The target is a terminase small subunit from Actinomycetes, or possibly one domain of it. Its binding site is a largely helical surface with an adjoining loop, mixing small and hydrophobic side chains with charged ones.

Target sequence: MVTAGETPPPPPPPPPAKPKTVTEAADSGTTRELLVAMRARIATAVEDANTPARDLAALTKRLVEVVRDIEAIDARAQREREDEHDGPAPDEAFDEAAI

The starting design is a minibinder of 83 residues: QEEDEEARGGYSREELRSIIVHPALTAIAIAILIAASNPHSPRAQRILRDAKRKLKKIFKENPEVPADVEEDFMDLIDDVINQ

Co-folded model of the target and the binder:
């Protein structure tokens, strides 16, 4: 059984619209998407006036950690792309970087 | 807002002060987050030092808010500065 037209990677994220929810990111299967959704959820909690003030520092610490995890994933992914495209990569890398 | 929801027979002074300072603490949290993305830059270091100064002022003006909130934020700011 061939899944016609159902093999593309997840759609690219243009426009910068609504981020995926945690559930949607878990379904999409990337750790980065999950962390981005967690970032948005925790940031919302930090801004919510109903969040007790005593929790704000802990939520902010978690948010800093999530942001750092995203940066680590991005750094690793960048190195992996450079390794995969070492041969002809400059032209493709420029197109990718121009985005 | 707390005005319509004082069903608890009035807020304690500690609770009222925590509600009043919450937006200022949120602004500090956002500043910490912005600085954490590039913590070694001169701009980020300035943001973090300013956040510490503002935090001290908030708690000096609102001594009824639990001091451990201030300590937790101070520890977080120091962690970001030294990462």
């Amino acid at each position: 059984m061939v899944t016609a037209g159902e093999t593309p990677p997840p759609p690219p994220p243009p426009p910068p619209a609504k981020p995926k929810t945690v559930t949607e990111a878990a379904d999409s299967g990337t750790t980065r998407e999950l962390l981005v959704a967690m970032r948005a959820r925790i940031a919302t909690a930090v801004e919510d006036a109903n969040t007790p003030a005593r929790d704000l520092a802990a939520l902010t610490k978690r948010l800093v950690e999530v942001v750092r995890d995203i940066e680590a994933i991005d750094a690793r992914a960048q190195r992996e792309r450079e390794d995969e495209h070492d041969g002809p990569a400059p032209d493709e890398a420029f197109d990718e970087a121009a985005i | 807002q707390e005005e319509d929801e004082e069903a608890r027979g009035g807020y304690s002074r500690e609770e009222l002060r925590s509600i009043i300072v919450h937006p200022a603490l949120t602004a500090i949290a956002i500043a910490i987050l912005i600085a954490a993305s590039n913590p070694h830059s001169p701009r980020a270091q300035r943001i973090l030092r300013d956040a510490k100064r503002k935090l001290k002022k908030i708690f000096k003006e609102n001594p009824e808010v639990p001091a451990d909130v201030e300590e937790d934020f101070m520890d977080l700011i120091d962690d970001v500065i030294n990462q």

All structures and binding outcomes here are computed predictions, with no measured affinities behind them. Each round makes substitutions in the baseline, the best design so far, and is compared with it. Substitutions always refer to the binder, which initially meets the target mainly through helices 1 and 3.

## Round 1: D79E

What does D79E do in helix 3, where the aspartate only grazes target K61? Predicted binding is about the same, so the baseline stays. The longer glutamate forms a salt bridge with K61, but binder Q83 loses its hydrogen bond to target R68, and the two changes may cancel.

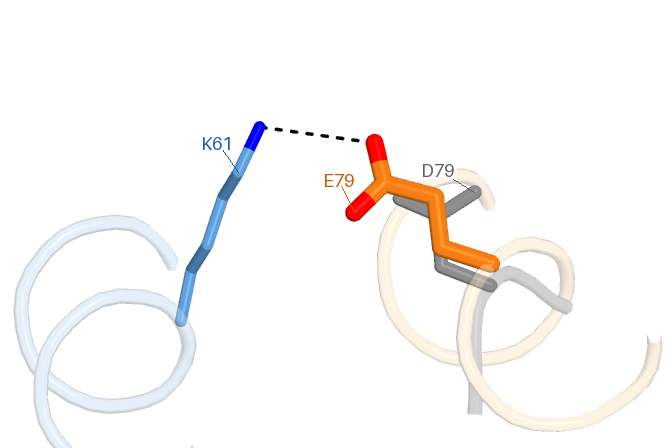
D79E beside target K61, with the old side chain in gray, the new one in orange and the target in blue. Each close-up shows one of several predicted models, with close polar atoms joined by dashes; the text follows the consensus of the predictions, so the two can differ.

## Round 2: A36K/F73M

Binder A36 rests against target V64, and binder F73 against target L56 and A57. How does A36K/F73M fare? The pair is computed to be highly unfavorable and is dropped. No reliable bound structure emerges. A long, charged lysine may suit V64 poorly, or methionine may fail to replace the aromatic ring, but the effects cannot be separated.

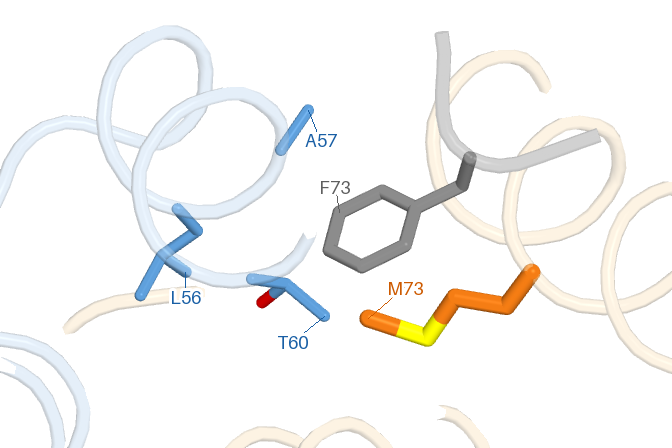
F73M with target L56, A57 and T60.

## Round 3: H22V/F73V

Binder H22 hydrogen-bonds to the target backbone at D48 and T51 and touches A49 and L56, while binder F73 covers target L56 and A57. What follows from H22V/F73V? Predicted binding is far weaker, and the baseline stands. The binder cannot be placed with confidence. Valine's side chain forms no hydrogen bonds and fills less space than a ring, so either substitution could be responsible.

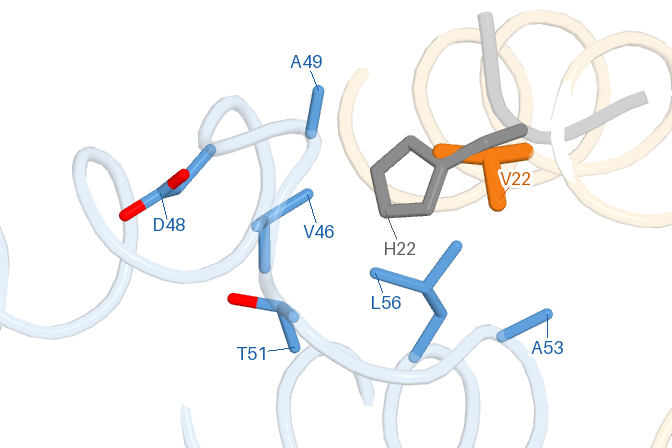
H22V, with the variant laid onto the earlier design's pose, near target D48, A49, T51 and L56.

## Round 4: V69I

Does V69I matter in helix 3, where valine meets target A53 and R54? It is predicted to stabilize the complex and joins the baseline. Isoleucine has the same partners, so its extra carbon probably fills the space against the alanine and the arginine's nonpolar stem more fully.

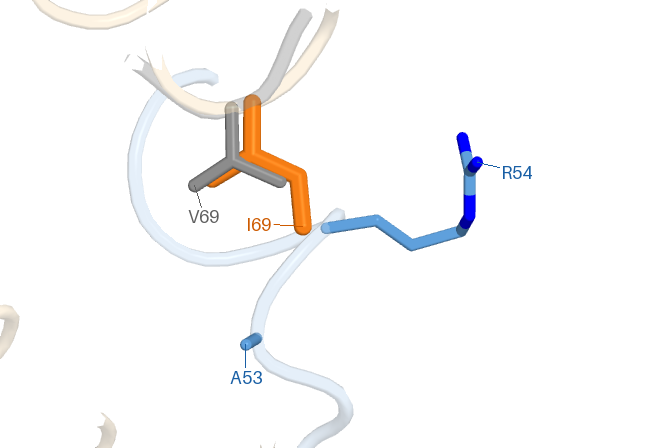
V69I next to target A53 and R54.

## Round 5: H22K

What happens when H22K replaces the histidine that bonds to the target backbone at D48 and T51? The predicted effect is neutral, and histidine stays. Lysine keeps those bonds, adds one to the backbone of target A49, and lies along T51, A53 and L56. Binder L33 also gains contact with target T60.

Losses elsewhere may offset this: binder L25 leaves target L56, binder T26 loses its bond to target V46, and binder D68 loses a salt bridge with target R54.

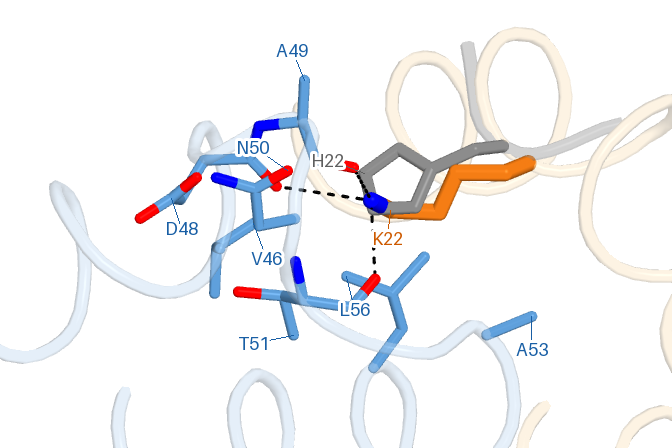
H22K among target D48, A49, T51, A53 and L56.

## Round 6: L33W/D68Y/F73M

Binder L33 touches target L63 and V64, binder D68 pairs with target R54, and binder F73 covers target L56 and A57. What comes of L33W/D68Y/F73M? The set is expected to hurt greatly and is discarded. There is no dependable model of the complex. Tryptophan may crowd the helix, tyrosine removes a charge, and F73M recurs from round 2, so each is a possible cause.

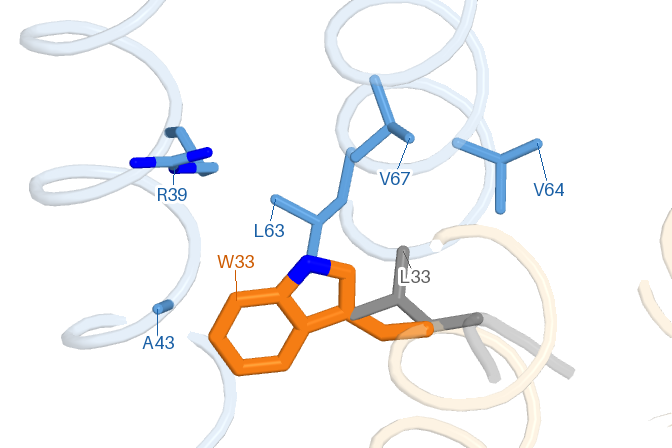
L33W near target L63, V64 and V67.

## Round 7: S37R

How does the design respond to S37R in helix 1, where serine scarcely reaches target E71? Predicted binding is stronger, and the substitution is kept. Arginine lies against E71 and forms a salt bridge with it, while binder L33 picks up target T60. The likely benefit is a positive side chain long enough to reach the glutamate.

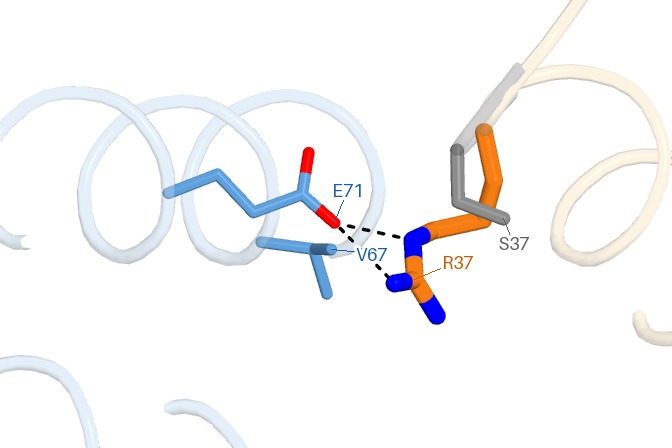
S37R with target V67 and E71.

## Round 8: D68N

In the current baseline, binder D68 no longer holds a steady contact with the target. Does D68N make a difference? Predicted binding is essentially unchanged, so aspartate remains. Asparagine finds no lasting partner either, suggesting that this charge contributes little here.

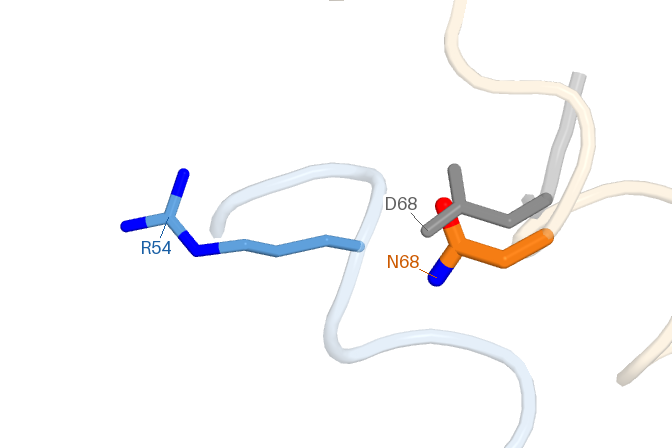
D68N and target R54.

## Round 9: L33V/D79E

Binder L33 now contacts target T60, L63 and V64, and binder D79 just brushes target K61. What does L33V/D79E bring? The predicted effect is positive, and both substitutions enter the baseline. Valine retains only the L63 contact, and glutamate forms a salt bridge with K61. Since D79E alone was neutral on an earlier baseline, the smaller valine may let the helices fit better, but its contribution is not isolated.

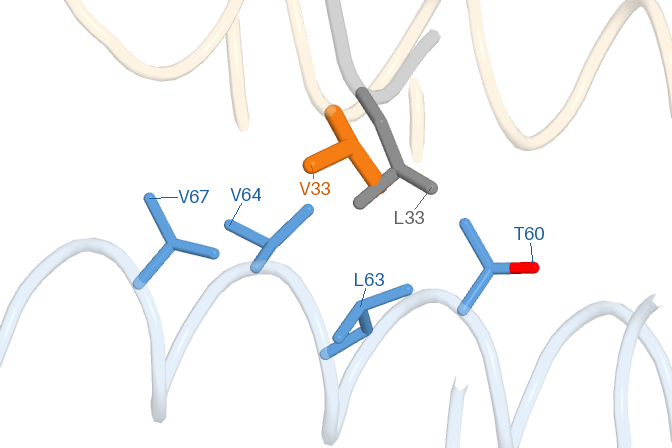
L33V amid target T60, L63, V64 and V67.

## Round 10: T26N/R37F/E79R

Binder T26 bonds to the backbone of target V46 and touches V46 and E47. Binder R37 lies against target V67 and pairs with E71, and binder E79 pairs with target K61. Where does T26N/R37F/E79R lead? It is predicted to destabilize the complex severely and is set aside. No trustworthy binding arrangement is found. Removing the charge partners of E71 and K61, and putting arginine near that lysine, are plausible causes, though T26N may contribute.

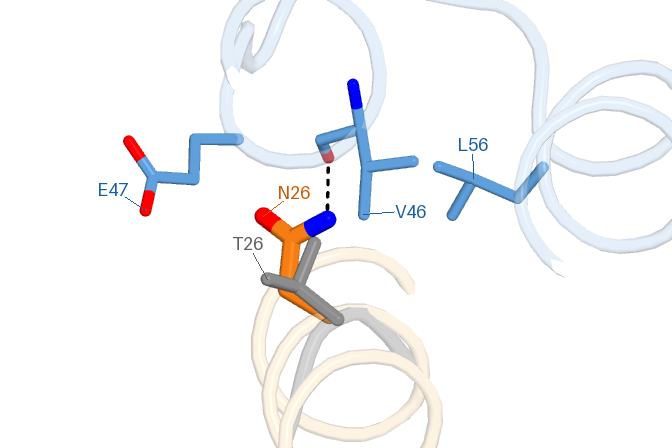
T26N beside target V46, E47 and L56.

## Round 11: I32V/V33M/F73L

What is the effect of I32V/V33M/F73L, at positions that respectively touch target T60, L63, and L56 with A57? Predicted binding is much weaker, leaving the baseline in place. The binder's position becomes uncertain, so contacts offer no explanation. All three residues stay hydrophobic, which suggests that size and shape matter at one or more of them.

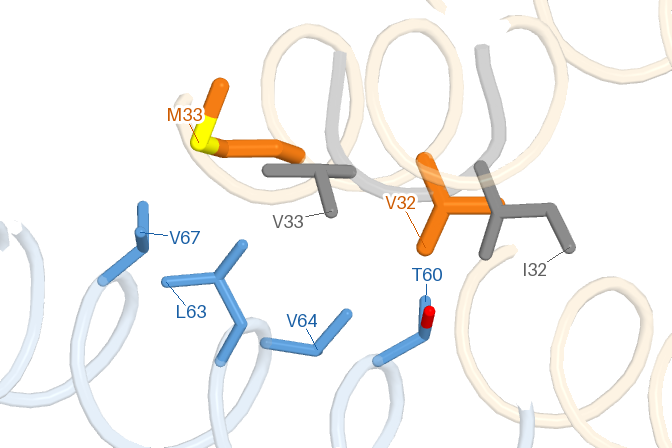
V33M and I32V with target T60, L63, V64 and V67.

## Round 12: T26S/P66V/D72L

Binder T26 bonds to target V46 and rests on V46 and E47. Binder P66 grazes target R54, and binder D72 grazes target R54 and A57. How does T26S/P66V/D72L compare? It is computed to be unfavorable and is not kept.

Serine preserves the backbone bond but loses the packing, valine has no steady partner, and leucine settles against target A57. Binder L25 also loses target L56. The missing threonine methyl group may matter, although the other substitutions could share the blame.

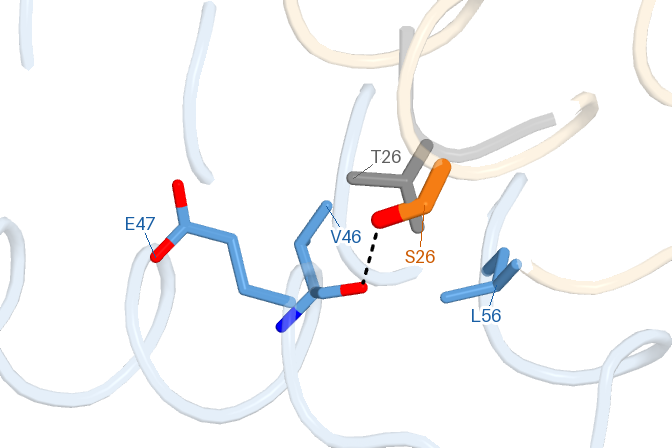
T26S near target V46, E47 and L56.

## Round 13: H22K/A29S/K60R

Binder H22 bonds to the target loop, binder A29 sits against target T60, and binder K60 in helix 2 has no steady target contact. What results from H22K/A29S/K60R? The combination is expected to help and becomes the baseline.

Lysine bonds to the target backbone at D48 and T51 and lies along T51, A53 and L56. Serine keeps the T60 contact and adds a hydrogen bond to it. The arginine finds no partner, and binder L25 loses target L56. With H22K neutral in round 5, the serine's bond is a plausible but unproven explanation.

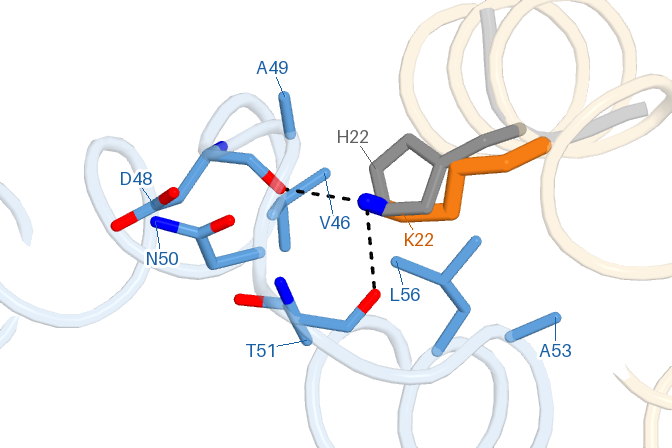
H22K alongside target D48, T51, A53 and L56.

## Round 14: P23R/A27K/A36G

In helix 1, binder P23 and A27 lack steady target contacts, while A36 touches target V64. What does P23R/A27K/A36G do? It is computed to be favorable, and all three substitutions carry forward.

None of the new residues touches the target consistently. Elsewhere, binder K22 gains a bond to the backbone of target A49, and binder E14 loses a salt bridge with target R54. These contacts do not clearly explain the gain, which may reflect a small adjustment of the helix.

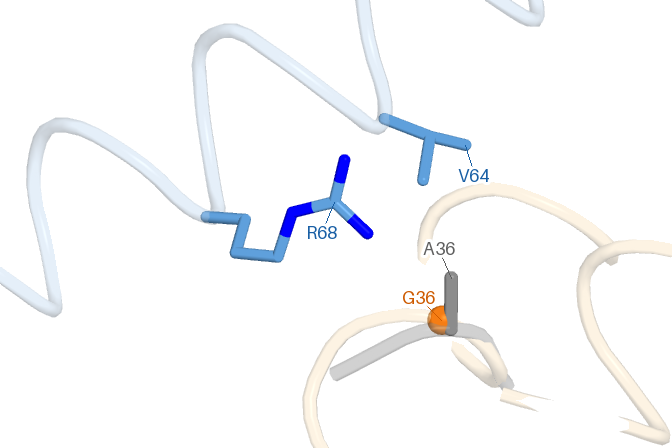
A36G with target V64 and R68.

## Round 15: P66I/F73Y

Binder P66, in a loop, now has no regular target partner, and binder F73 still covers target L56 and A57. How does P66I/F73Y turn out? The predicted effect is negative, so the baseline holds. Isoleucine makes no steady contact and tyrosine keeps the ring's partners, leaving the cause unclear. A hydroxyl may suit this nonpolar patch poorly, or losing proline may loosen the loop.

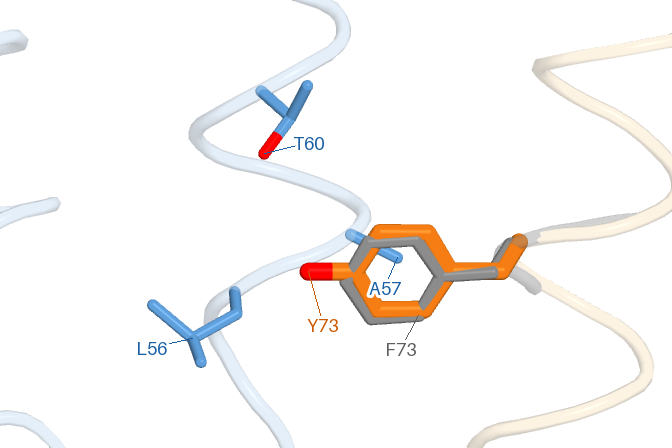
F73Y, with the old binder laid onto the new pose, beside target L56, A57 and T60.

## Round 16: R8A/T26V

Binder R8 has no steady target contact, whereas binder T26 touches target V46 and bonds to its backbone. Does R8A/T26V change the picture? Predicted binding stays about level, and neither substitution is adopted. Alanine finds no partner, and valine trades the V46 contacts for packing against target E47 and L56. Its threonine-like shape may compensate for the lost hydrogen bond.

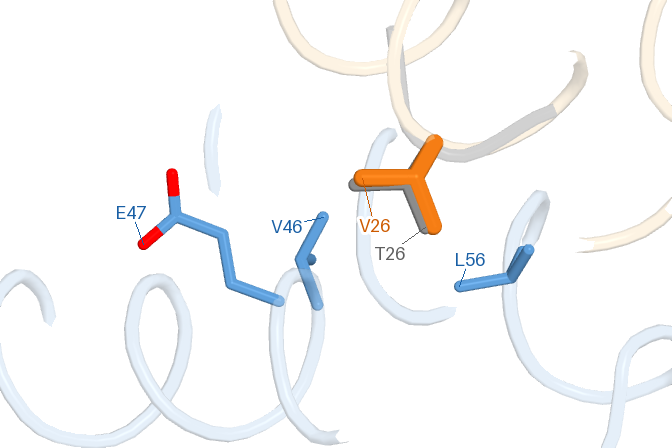
T26V among target V46, E47 and L56.

## Round 17: I32S

What about I32S, where the isoleucine in helix 1 leans on target T60? It is predicted to destabilize the complex greatly and is not retained. The binder shifts, and serine only skims target V64. The bulky hydrophobic side chain probably helps seat the helix in a way that a small polar one cannot.

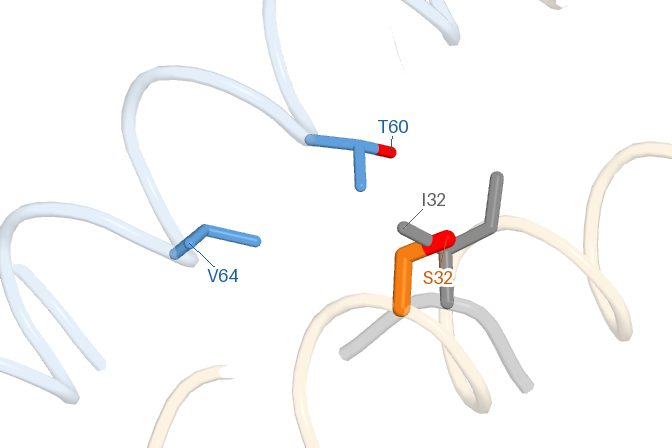
I32S with target T60 and V64.

## The best design and what the target wants

The best design comes from round 14. It carries H22K/P23R/A27K/A29S/L33V/A36G/S37R/K60R/V69I/D79E, has a confidently modelled interface, and shows far stronger predicted binding than the start.

Final sequence: QEEDEEARGGYSREELRSIIVKRALTKISIAIVIAGRNPHSPRAQRILRDAKRKLKKIFRENPEVPADIEEDFMDLIDEVINQ

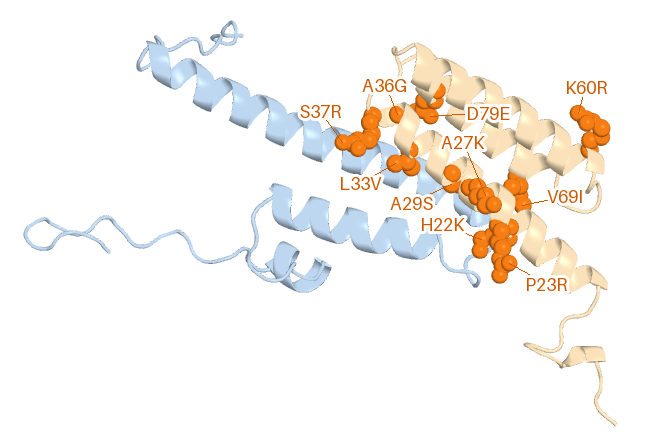
The whole final complex, with the target pale blue, the binder pale orange and side chains that differ from the start as orange spheres.

The predictions favor a closely fitted hydrophobic center. On helix 1, binder I32 meets target T60, and a compact V33 meets target L63 and V64. On helix 3, binder I69 meets target A53 and R54, and F73 covers target L56 and A57. Binder L76, never varied, rests on target T60 and K61. Single substitutions support isoleucine at 32 and 69. Every variant replacing F73 fares worse, though each also carries other changes.

Around that center, the predictions favor hydrogen bonds and complementary charges. Lysine or histidine at binder position 22 engages the target loop's backbone, a small branched residue such as threonine or valine suits position 26, and serine at 29 bonds to target T60. Binder R37 pairs with target E71, the best-supported charge gain, while binder E79 pairs with target K61 and binder Q83 bonds to target R68.

The predictions argue most clearly against a small polar residue at binder position 32. With less certainty, because the substitutions come in groups, they also argue against replacing F73, putting tryptophan or methionine at 33, placing lysine at 36, and breaking the charge matches at 37 and 79.